Recognizing a loop tryptophan and its neighbors on a bacterial hydrolase

A tryptophan in a loop, with arginines and a run of serines elsewhere in the site, distinguishes this surface of a putative bacterial hydrolase of the HAD superfamily. Its partner here is a helical minibinder of 69 residues. All structures and binding effects are computed estimates that experiments have yet to confirm.

Target sequence: MKTQWLFFDIGSTLIDETKAYEHRILDAIEGTDITFEQLNEKRKFFAKQNLRGDLEAIEYFGLKRTPWHSEDEYPYPDAEKVLAYLHAKGYKLGVIANQPTGTEDRLRSWDLLKYFSTVAASSELSISKPDKAIFLKALEMSNCTTENATMIGDRLDNDIYPAIELGMKTIWIKQGIAAYQQLDPTKAAPDQIINSLSELTTIL

Starting binder: MRELTEEELEEEMVRVMKEAYRNGDSFFDAAKAAYDSLAAAGRGEQLEEYLGSYNPEELEELFAELLNR

The binder meets the target mainly through helix 3, helix 4 and the loop between them. Changes always refer to the binder, and the starting design is the first running best.

The first variant combines F27I, F28Y, Y50H and S53A. Phe27 rests on target Ser126 and Phe28 on target Thr101, while Tyr50 grazes target Arg65 and Ser53 hydrogen-bonds to it. These changes lower predicted affinity. Tyr28 shifts to target Ser122 and Ser123, but Ile27 finds no steady partner and Ala53 lacks the bond to Arg65, losses that may outweigh the gain.

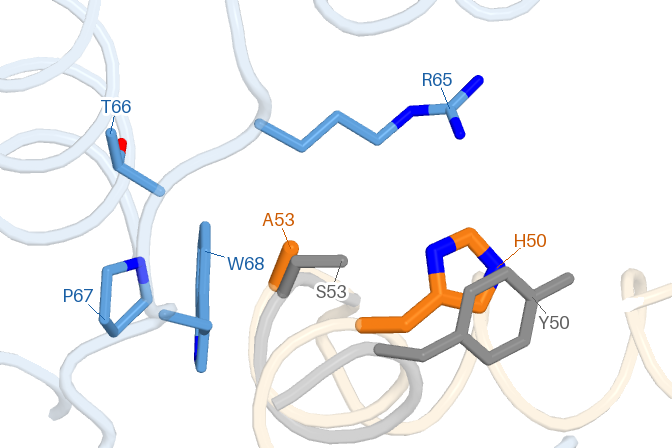
S53A and Y50H near target Arg65 and Trp68, with old side chains gray, new ones orange and target residues blue. Only one of the repeated predictions is pictured each time, with dashes for its possible hydrogen bonds; the text goes by what most predictions agree on, which may be fewer bonds.

Next come Y21W, S53N and N55D. Binder Tyr21 skims target Ser126, Ser53 bonds to target Arg24 and Arg65, and Asn55 bonds to target Tyr21 while lying against target Trp68. Predicted affinity comes out far behind the running best. No reliable pose emerges, so the cause is unclear.

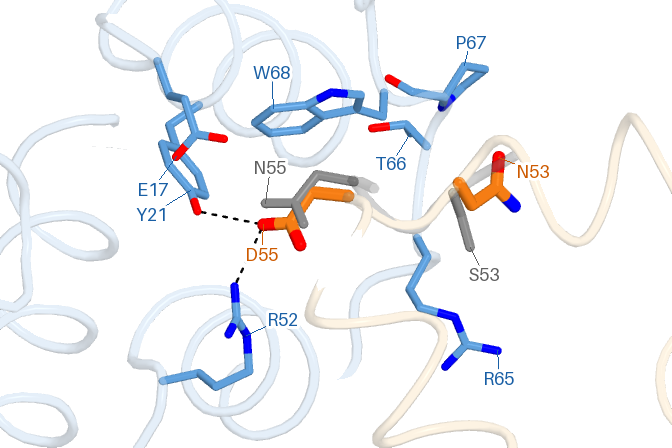
S53N and N55D near target Tyr21, Arg65 and Trp68.

F27N, F28Q, N55A and E60R replace both phenylalanines, Asn55 and Glu60, which lies along target Asn98, Gln99 and Pro100 and bonds to target Ser122 and Ser123. Modelled binding is greatly diminished. The complex cannot be placed with confidence; lost aromatic packing and the reversed charge are both possible causes.

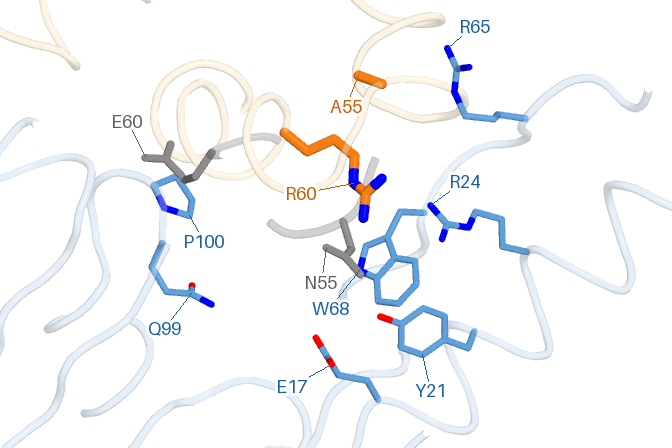
E60R and N55A, laid onto the earlier pose, near target Tyr21, Trp68 and Gln99.

E58L, E60Q and E61D alter helix 4, including Glu58, salt-bridged to target Arg24, and Glu61, paired with target Arg155 and Asn158. They sharply lower predicted affinity, leaving no dependable pose. Removing two negative charges and shortening a third side chain plausibly suits the target's arginines poorly.

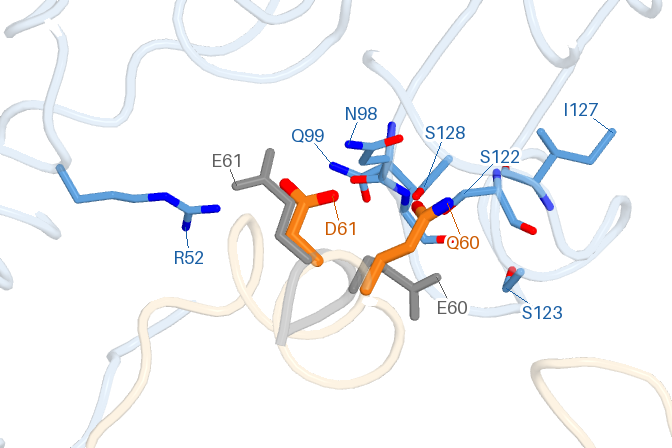
E60Q and E61D, laid onto the earlier pose, near target Asn98, Ser122 and Ser123.

F27R, F28Y, S53M and E58R change the residues facing target Ser126, Thr101, Arg65 and Arg24, respectively. Computed affinity falls far behind. The pose is uncertain, though an arginine facing Arg24 would turn attraction into repulsion.

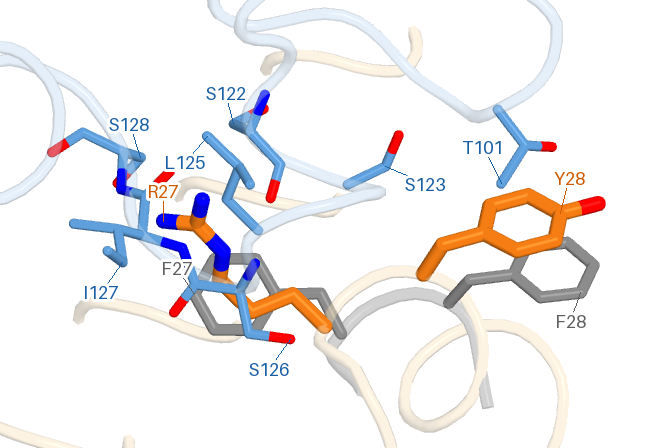
F28Y and F27R, laid onto the earlier pose, near target Thr101 and Ser126.

S26H, F27Y and E58W replace Ser26 and Phe27, beside target Ser126, and Glu58, which touches target Leu55 as well as Arg24. Predicted binding is much weakened. His26 and Tyr27 reach target Ser123, and Trp58 lies against target Leu51, Arg52 and Arg155. The added packing apparently cannot replace the salt bridge to Arg24.

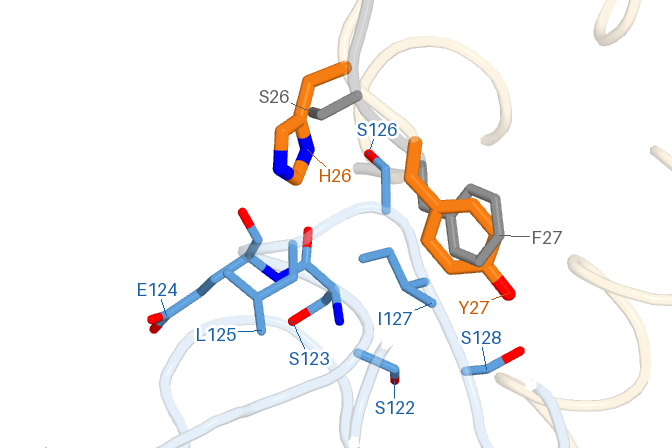
F27Y and S26H near target Ser123 and Ser126.

N55P, E57D and E60M involve Asn55 on target Trp68, Glu60 by the target's serines, and Glu57, which pairs with target Arg155 close to the acidic target Asp9. They cut predicted affinity steeply. Met60 keeps much of the packing, but Pro55 cannot bond to target Tyr21, Asp57 loses Arg155, and binder Glu58 trades target Arg24 for Arg52. This disturbed polar network is a likely cost.

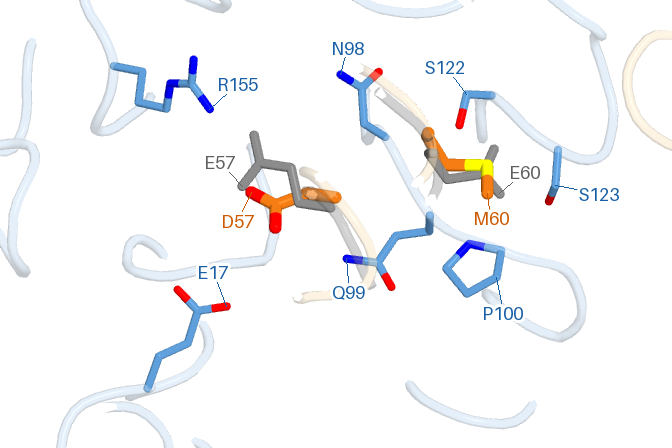
E60M and E57D near target Glu17, Asn98, Pro100 and Arg155.

E6Q, Y50W, E57D and E60V affect Glu6, salt-bridged to target Arg65, Tyr50, at the edge of that arginine, and again Glu57 and Glu60. Computed affinity comes out about even. Gln6 loses the bridge, Asp57 this time holds target Arg155 and bonds to target Asn98, and Val60 covers Asn98 and Gln99. Binder Phe28 also gains packing, so gains may offset losses.

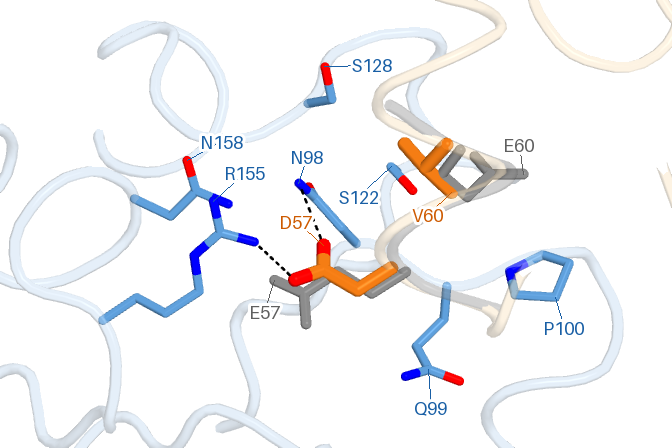
E60V and E57D near target Asn98, Gln99 and Arg155.

Y21K, S53A, E57Q and E60Y replace the residues beside target Ser126, Arg65, Arg155 and Ser122, respectively. Predicted binding is essentially unaffected. Gln57 bonds to target Asn98, Tyr60 keeps a bond to Ser122, and binder Phe28 takes over Ser126 from Phe27. Neither 57 nor 60 seems to require a charge.

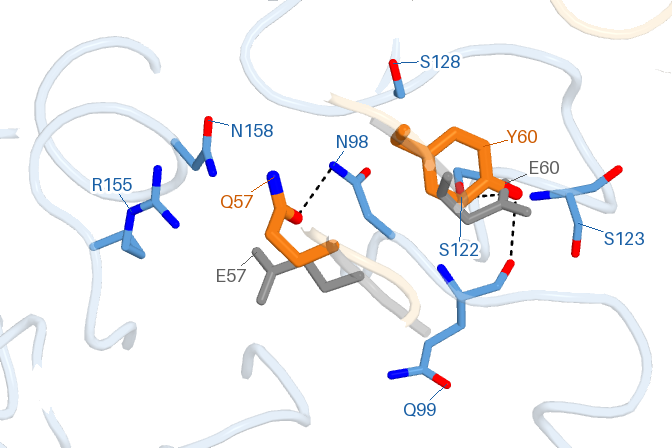
E60Y and E57Q near target Asn98, Ser122 and Arg155.

F28H, S53T, N55S and E60M change the residues on target Thr101, Arg65, Trp68 and the Asn98 loop. They raise predicted affinity, and all four pass into the new running best. His28 and Ser55 preserve their predecessors' contacts, and Thr53 keeps its hydrogen bonds while also touching target Thr66. Met60 retains packing without glutamate's hydrogen bonds, perhaps sparing the cost of drawing a charge out of water. No single change can be credited.

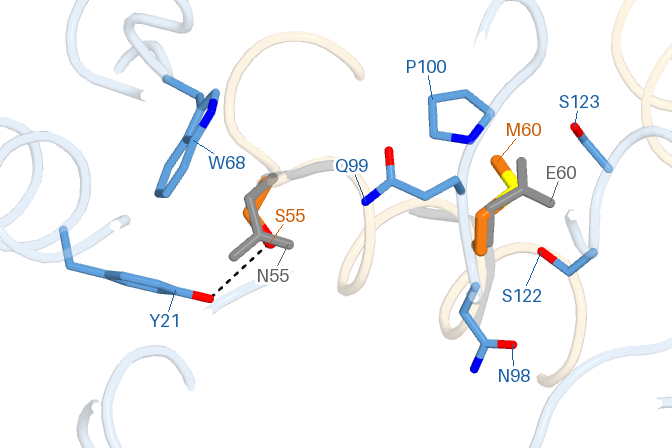
E60M and N55S near target Tyr21, Trp68, Asn98 and Pro100.

G52F, S55W and A64T follow. Gly52 bonds backbone to backbone with target Trp68, Ser55 lies against that residue, and Ala64 brushes target Ser128. Predicted affinity trails the running best by a wide margin. No trustworthy pose results, but two large rings may crowd this close approach.

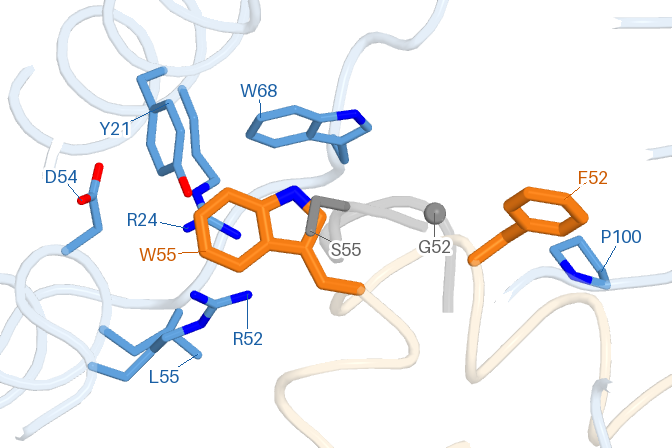
S55W and G52F near target Tyr21, Arg24 and Trp68.

S26M, S55E, E58A and L62V alter Ser55 on target Trp68, Glu58 on target Arg24, and two residues that only skim the target. Modelled binding is greatly reduced. Glu55 keeps the serine's contacts, whereas Ala58 merely touches target Arg52, again pointing to the missing salt bridge.

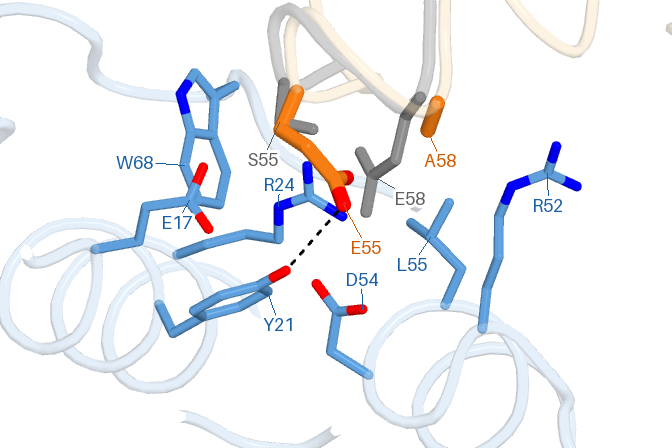
S55E and E58A near target Tyr21, Arg24, Arg52 and Trp68.

Y21R, L47I and P56N replace binder Tyr21, now bonded to the backbone of target Ser126, Leu47, which has no steady target partner, and Pro56, which rests on target Trp68 and Pro100. They increase predicted affinity, and all three join the running best. Arg21 only grazes Ser126, Ile47 stays clear of the target, and Asn56 keeps just Pro100. The contacts do not explain the gain.

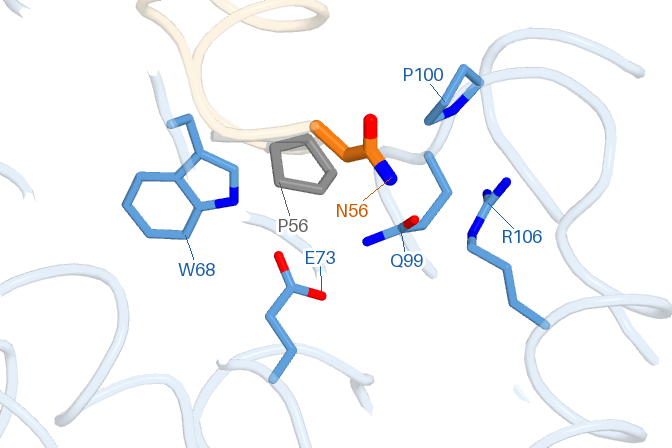
P56N near target Trp68, Pro100 and Arg106.

Y50E, T53Y, E58R and E61D change two residues by target Arg65 and the glutamates paired with target Arg24 and Arg155. Computed affinity comes out far behind, without a credible pose. Bulk at 53 and reversed charge at 58 are plausible culprits.

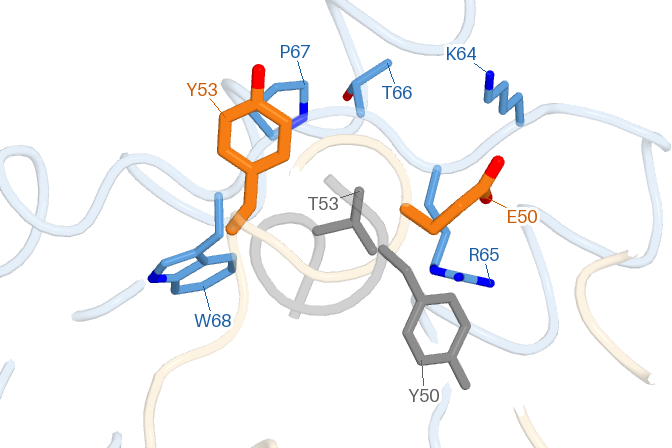
T53Y and Y50E, laid onto the earlier pose, near target Arg65 and Thr66.

N56H, E57I, E58H and E65L replace Asn56 on target Pro100, the glutamates bridging target Arg155 and Arg24, and Glu65, which has no lasting contact. Predicted binding is severely diminished. The pose is unresolved, but helix 4 loses much of the charge that likely complements the site.

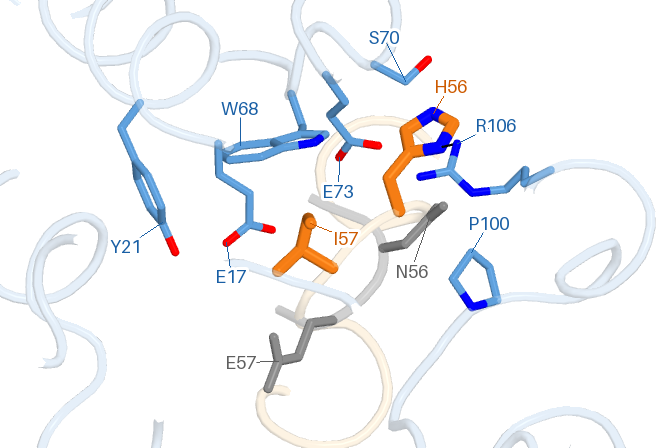
N56H and E57I near target Glu17, Trp68 and Pro100.

E6D, S26N, N56D and M60E alter Glu6 on target Arg65, Ser26 near target Ser126, and Asn56 and Met60, both on target Pro100. They lower predicted affinity. Asp6 keeps its salt bridge, Asp56 adds one to target Arg106, and Glu60 regains its bonds to target Ser122 and Ser123. Those polar gains may not repay the cost of shedding water.

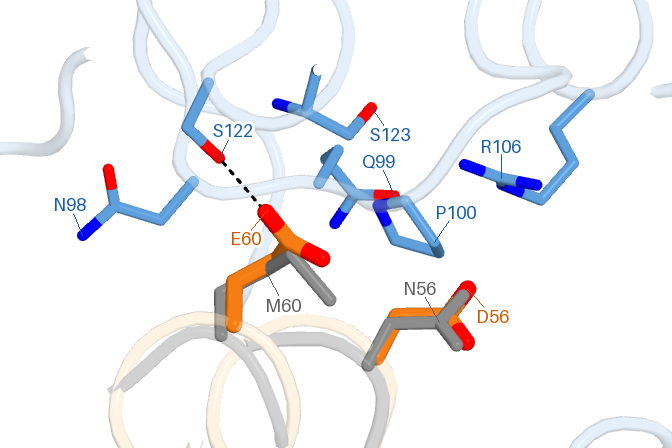
M60E and N56D near target Pro100, Arg106, Ser122 and Ser123.

The best design overall carries Y21R, F28H, L47I, S53T, N55S, P56N and E60M. It has a confidently modelled interface and is predicted to bind better than the start.

Final binder: MRELTEEELEEEMVRVMKEARRNGDSFHDAAKAAYDSLAAAGRGEQIEEYLGTYSNEELMELFAELLNR

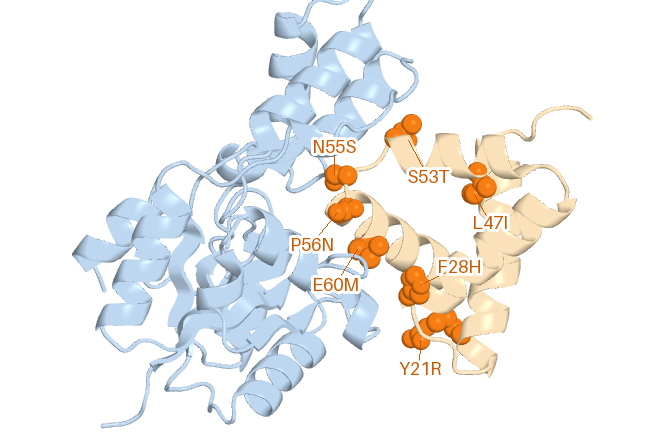
The whole final complex, with the target pale blue, the binder pale orange and side chains that differ from the start as orange spheres.

Since no change is tested alone, the lessons are inferences. The predictions favor glutamate at binder position 58, facing target Arg24; every variant that replaces it fares far worse. They also favor keeping Glu61 by target Arg155 and Asn158, and Phe27 by target Ser126. Around target Arg65 and Trp68, they favor a close approach by small residues: glycine at 52, threonine or serine at 53, and serine or asparagine at 55, with binder Tyr54 packed on target Leu55 and Arg65.

Position 60 accepts several side chains that cover target Asn98, with methionine in the best design, and position 57 tolerates an acid or an amide. The predictions argue against bulk at 52, 53 and 55, against removing several acids from helix 4 at once, and against assuming that an extra polar bond improves binding.